# Designing a minibinder against a halobacterial DUF7344 protein

The target is a DUF7344 domain-containing protein from Halobacteria, possibly one domain of a longer chain.

Target sequence: MTHNEGGFTDLPDSVSDASESILFRSGMARKLDILSESHRRMILLLLKEGTIETQADVKVRSGDQKKEVERALIHTHLPKLDDAGYIEWDRETGEISKGPRFDEIEPLLELIESHSDELPPDWP

The starting design is a 64-residue minibinder with three helices.

Starting sequence: SFPEEIYNFFKKDYSEEEMVEKIEELYQLFLKLGKKNPEKKKEFESIIYLLKSILDYFKEKLNQ

The predicted pose of the binder on its target:
Amino acid sequence: MTHNEGGFTDLPDSVSDASESILFRSGMARKLDILSESHRRMILLLLKEGTIETQADVKVRSGDQKKEVERALIHTHLPKLDDAGYIEWDRETGEISKGPRFDEIEPLLELIESHSDELPPDWP
Amino acid sequence: SFPEEIYNFFKKDYSEEEMVEKIEELYQLFLKLGKKNPEKKKEFESIIYLLKSILDYFKEKLNQ
């Protein structure tokens, strides 16, 4: 169940879902938003390595937050990645593959991961 | 530095004015998200801090 107000913004009603699309039509803002969350980065890294084929392959091993992460994977992370074209996700089979725009985000993903020591200590 | 590397990555495709505009929009979005999600305060503060450092770097480059 999502928040009834269209998520995490306090924007006017006329801009809820459309404003997310408008604000992130820029390739820069969308890429940075996608890569700001660790599970989305992990999924993209696994796809780069060729070590993932389905959503079941995304291993969630934290016992105290496992259910929350699994819900966010299905309801937030996979849809965001798929909507942006960075992955292709089949909701019925759970299959995940590189999307048509994967090549656009992969170099930025690598840049962020290579500079982990320069990120804030609690960078998610 | 990380802000410099991010700048060099995006300057190939965007003017400096566009870069400042878009990162400012993203920064403001995450400020609003942080206020709406106090239970994730630490995660949002970390992202906001990073975006601010990138934004400040971009503004510095624009004013040079």

The site is largely hydrophobic. It includes target M28 and L32, a helical stretch from P107 to E118, and the tail from L119 to P124. All structures and changes in binding described here are computed, not measured. Each round makes one change to the parent sequence, the best design at that point.

## Round 1: F10->Y

F10->Y, in the binder's first helix, is predicted to diminish binding sharply. Phenylalanine packs against target M28, L32 and L108, whereas tyrosine keeps only M28. The binder shifts and loses other contacts, including the hydrogen bond from its S46 to the backbone of target W123. The added hydroxyl probably fits poorly among these nonpolar side chains.

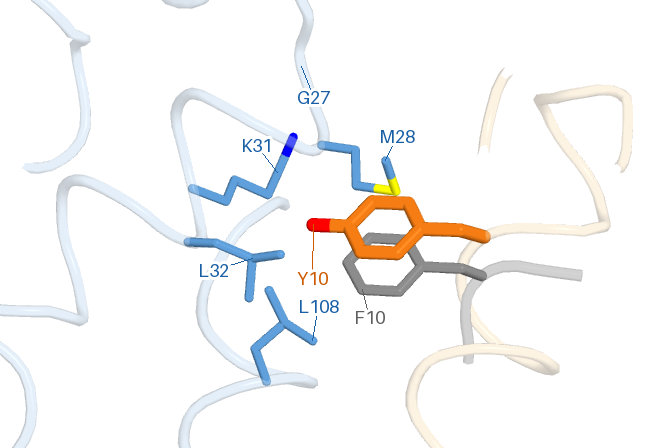
F10->Y near target G27, M28, K31, L32 and L108, with the old side chain gray, the new one orange and target residues blue. Each close-up shows one of several predicted models, with close polar atoms joined by dashes; the text counts only contacts that most of the models share.

## Round 2: F10->V

With F10->V, the design is expected to be a much weaker binder, and it cannot be placed reliably on the target. Valine is hydrophobic but probably too short to span target M28, L32 and L108 as the ring does.

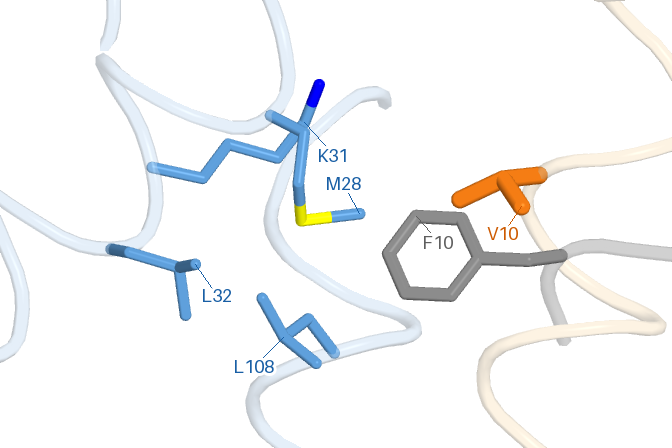
F10->V near target M28, K31, L32 and L108.

## Round 3: Y14->K

The Y14->K variant is predicted to bind far more weakly. In the loop after the binder's first helix, tyrosine packs on target M28 and hydrogen-bonds to its backbone. Lysine yields no dependable model of the complex, perhaps because a flexible, charged chain cannot combine those roles.

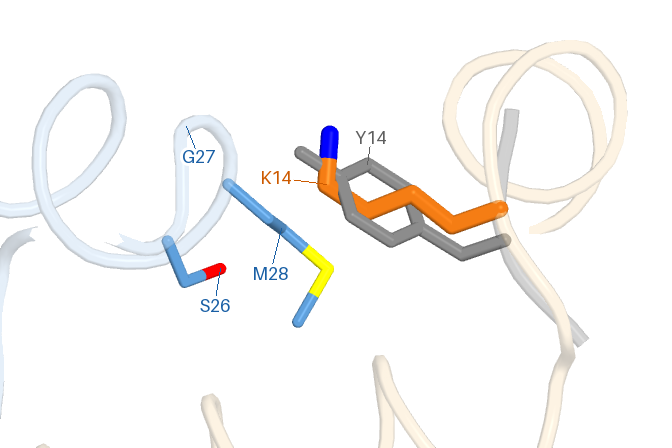
Y14->K, laid onto the parent's pose, near target S26, G27 and M28.

## Round 4: G34->A

G34->A, in the binder's second helix, is predicted to diminish binding greatly. Neither residue makes lasting contact with the target, and the only loss is the packing of binder F2 on target E118. The contacts do not explain so large an effect.

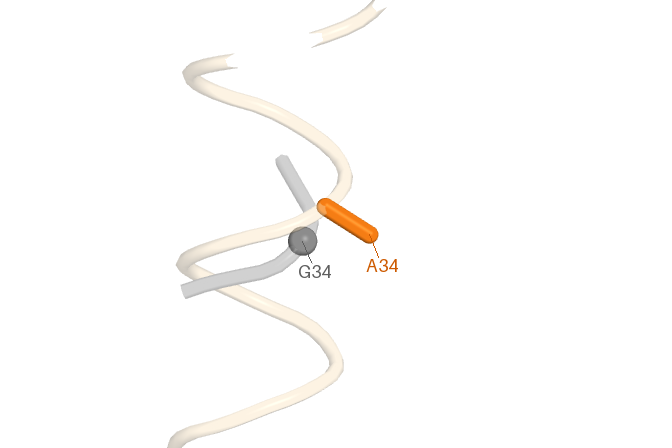
G34->A, with no target residue close enough to draw.

## Round 5: Y14->N

Y14->N is expected to give a far weaker binder, whose position on the target is uncertain. Asparagine can form hydrogen bonds, but it likely lacks both the reach to the backbone of target M28 and the ring that covers its side chain.

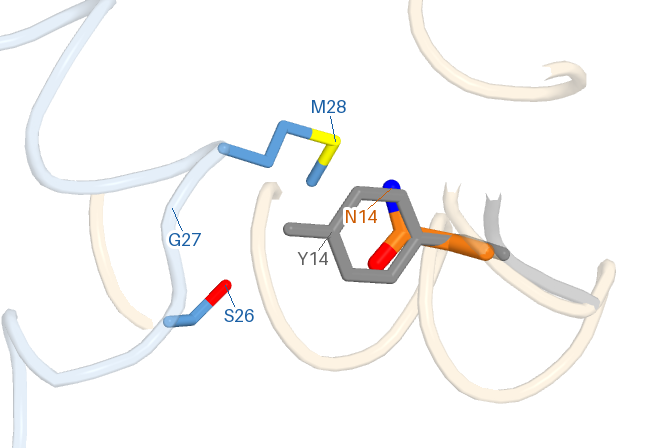
Y14->N, laid onto the parent's pose, near target S26, G27 and M28.

## Round 6: F10->S

After F10->S, the design is predicted to bind much more weakly. No convincing bound arrangement emerges. Small, polar serine would presumably leave the hydrophobic surface of target M28, L32 and L108 uncovered.

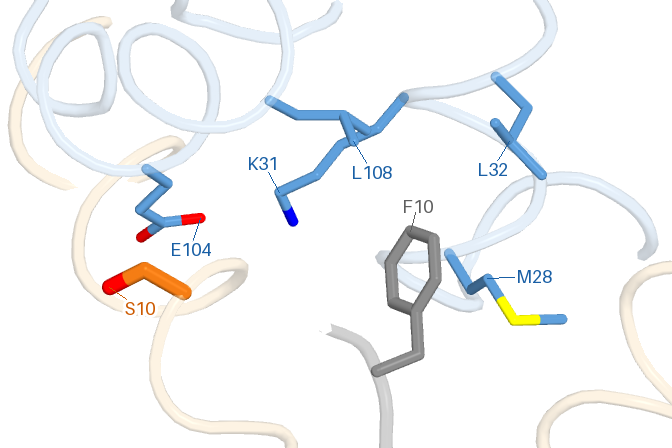
F10->S, laid onto the parent's pose, near target M28, K31, L32, E104 and L108.

## Round 7: F9->L

F9->L is predicted to diminish binding severely. This phenylalanine in the binder's first helix rests on target P107 and L108, and the leucine variant finds no reliable fit. Flat aromatic rings often pack well against proline, so hydrophobicity alone may be insufficient here.

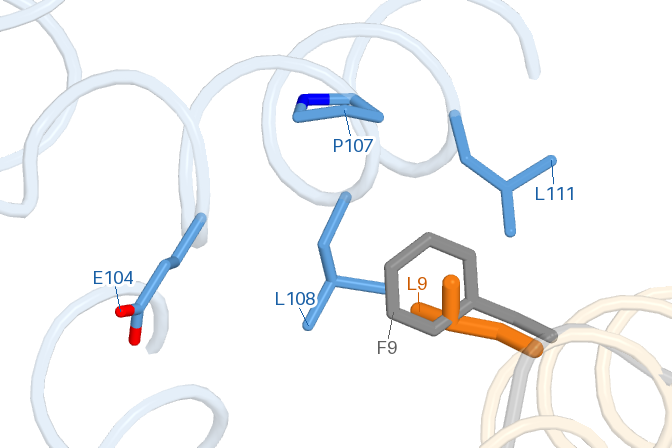
F9->L, laid onto the parent's pose, near target E104, P107, L108 and L111.

## Round 8: Y14->W

The Y14->W design is expected to be a much weaker binder, and its docking is unresolved. Tryptophan is aromatic, but it is bulkier and holds its hydrogen-bond donor elsewhere. Together with lysine and asparagine, it suggests that target M28 is best met by tyrosine's particular pairing of ring and hydroxyl.

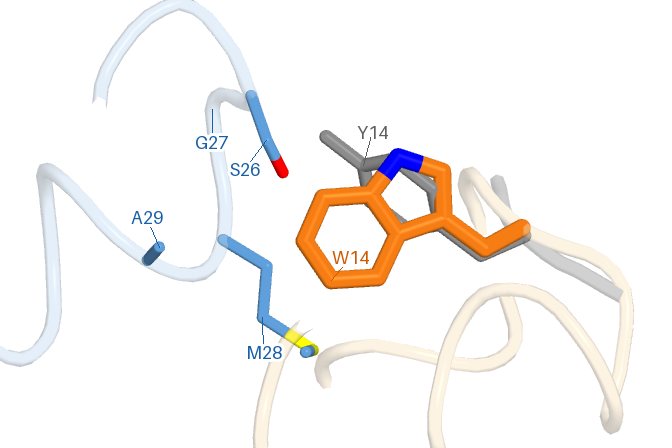
Y14->W, laid onto the parent's pose, near target S26, G27, M28 and A29.

## Round 9: N37->W

With N37->W, the design is predicted to bind far more weakly and has no trustworthy placement. N37 lies in the loop after the binder's second helix and does not steadily touch the target, so its contacts offer no explanation. Tryptophan might disturb the turn.

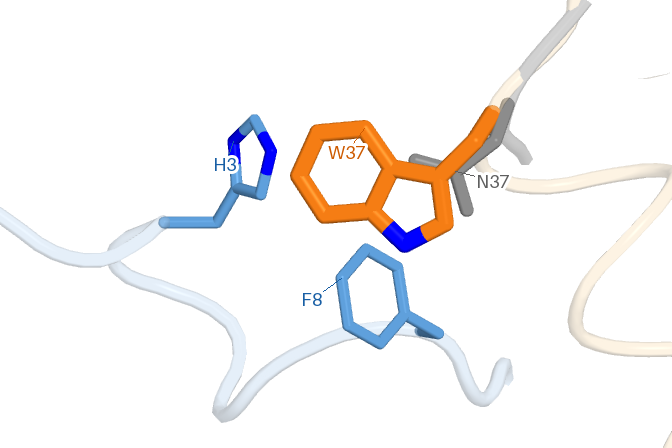
N37->W, laid onto the parent's pose, near target H3 and F8.

## Round 10: I23->F

I23->F, in the binder's second helix, is predicted to diminish binding markedly. Isoleucine only grazes target M28 and L32, and the variant gives no settled complex. The larger ring may disrupt the packing around these residues.

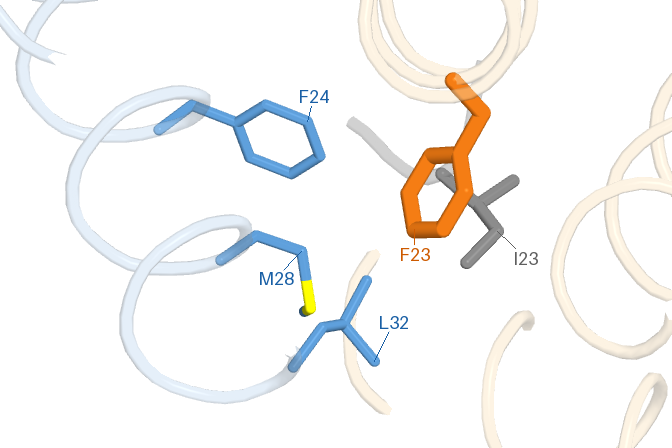
I23->F near target F24, M28 and L32.

## Round 11: Y49->E

Y49->E, in the binder's third helix, is predicted to boost binding. Tyrosine packs on target P120, while glutamate makes no persistent contact. The binder shifts so that its F30 meets target S36 and its S46 takes up P120. Binder S46 gives up its packing on target D122 and its hydrogen bond to the W123 backbone, and binder F2 stops packing on target E118.

The benefit may come from this reseating, though the mixed gains and losses leave the cause unclear. Y49->E is carried forward in the new parent sequence.

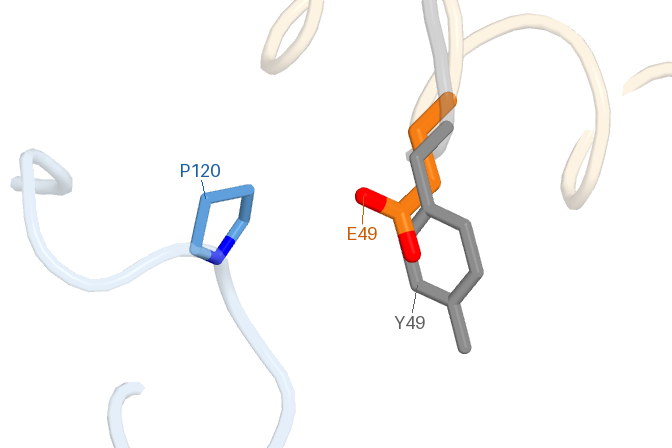
Y49->E near target P120.

## Round 12: F9->G

F9->G is expected to make the new parent sequence a far weaker binder. Glycine loses the packing on target P107 and L108, and the binder adopts a different orientation. As with leucine, the missing ring is a likely cause, and glycine may also loosen the helix.

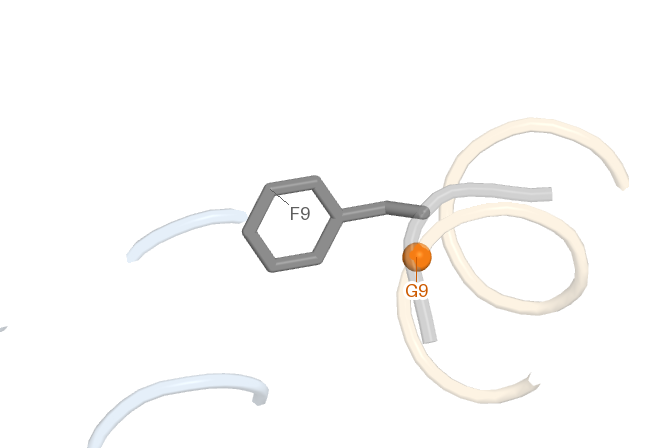
F9->G, with the parent laid onto the new pose and no target residue close enough to draw.

## Round 13: L26->P

The L26->P variant is predicted to bind much more weakly. Leucine packs on target L32, which proline only brushes. The binder moves, bringing its I23 and L51 against L32 but separating its F10 from target L108. Proline lacks a backbone NH and probably distorts the second helix.

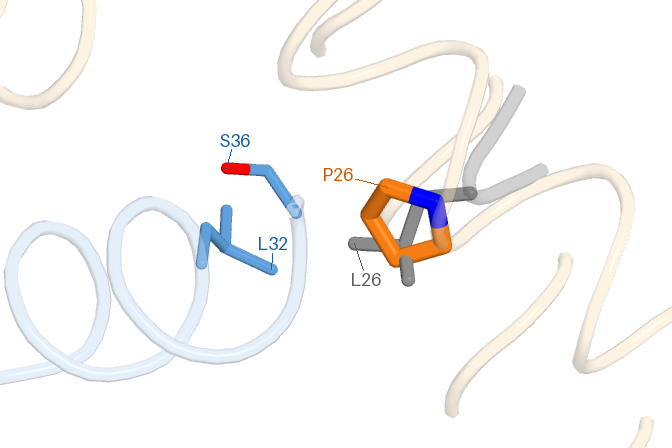
L26->P, with the parent laid onto the new pose, near target L32 and S36.

## Round 14: I23->F

I23->F, now alongside E49, is again predicted to diminish binding substantially. Where isoleucine skims target M28 and L32, the ring packs on target F24 and the binder shifts. Binder L26 gains target M28 and A29, and binder F30 gains L32. However, binder F10 loses target K31 and L108, and binder Y14 loses a hydrogen bond to the target G27 backbone. The new packing seems to displace more valuable contacts.

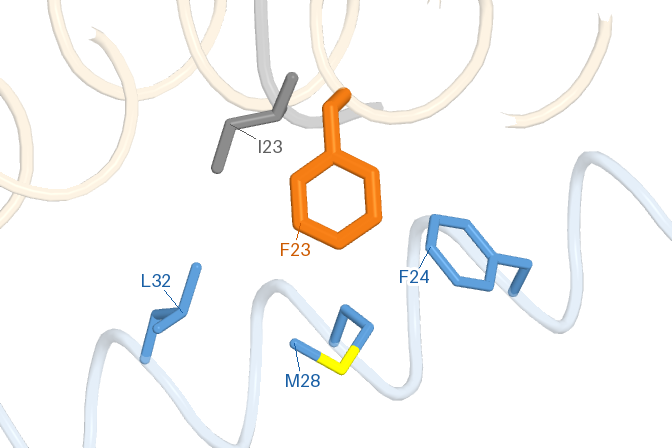
I23->F near target F24, M28 and L32.

## Round 15: F58->S

F58->S, in the binder's third helix, is expected to produce a much weaker binder. Phenylalanine packs on target M28, and serine does not. In the shifted complex, binder K22 touches M28 and binder S46 hydrogen-bonds to target W123, but these apparently cannot replace the ring's hydrophobic cover.

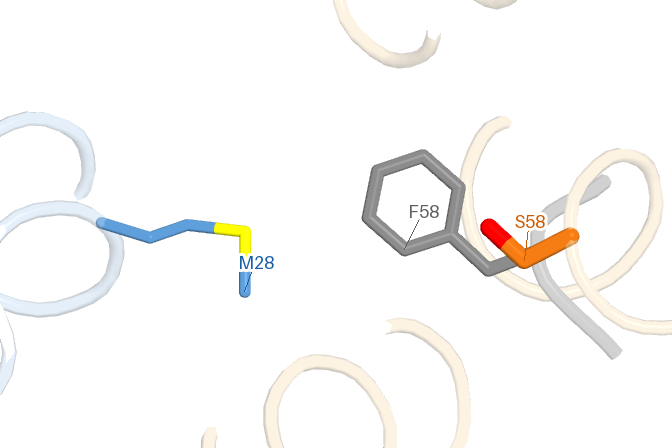
F58->S near target M28.

## Round 16: K22->Q

With K22->Q, in the binder's second helix, the design is predicted to bind more tightly. In the parent sequence, lysine simply packs on target S26. Glutamine keeps that contact, packs on target M28, and hydrogen-bonds to S26 and the backbone of target A29. Binder L26 also reaches target D33. A neutral amide that can both donate and accept hydrogen bonds plausibly suits this polar edge. The change is kept.

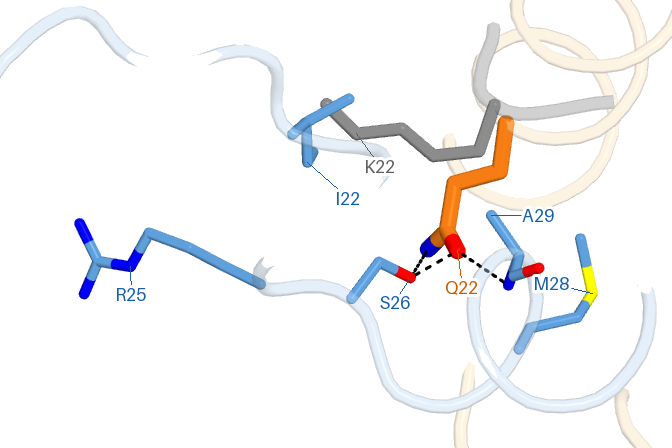
K22->Q near target I22, R25, S26, M28 and A29.

## What this target wants

The best design carries K22->Q + Y49->E and is expected to be a far stronger binder than the starting design, with a confidently modelled interface.

Final sequence: SFPEEIYNFFKKDYSEEEMVEQIEELYQLFLKLGKKNPEKKKEFESIIELLKSILDYFKEKLNQ

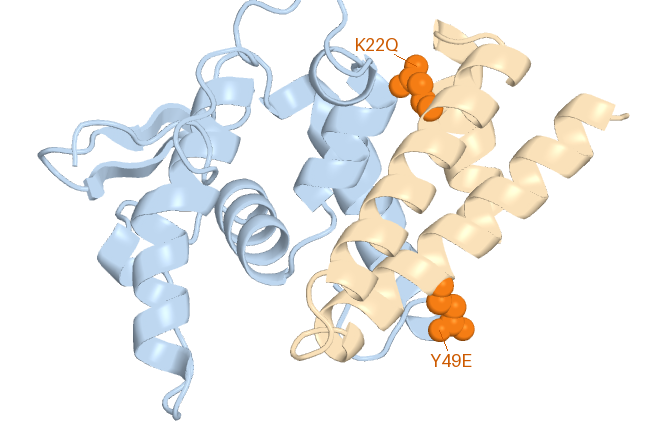
The final complex, with the target pale blue, the binder pale orange and the changed side chains as orange spheres.

The predictions favor an aromatic surround for target M28: phenylalanine at binder positions 10 and 58, and tyrosine at 14 for packing and a backbone hydrogen bond. F10 also reaches target L32 and L108, while binder position 9 favors phenylalanine against target P107 and L108. In the second helix, the models prefer leucine at 26 against target L32, isoleucine at 23, and glutamine at 22 beside target S26 and A29. Position 49 does better as glutamate, even without a contact.

Binder F2 packs along target L111, I112, H115 and L119, and binder I47 and L50 rest on target W123, although these positions are untested.

The predictions argue against replacing the rings at 9, 10, 14 and 58, even with the similar residues tried, and against phenylalanine at 23 or proline at 26. They also disfavor alanine at 34 and tryptophan at 37, so a position with no steady target contact is not necessarily free to change.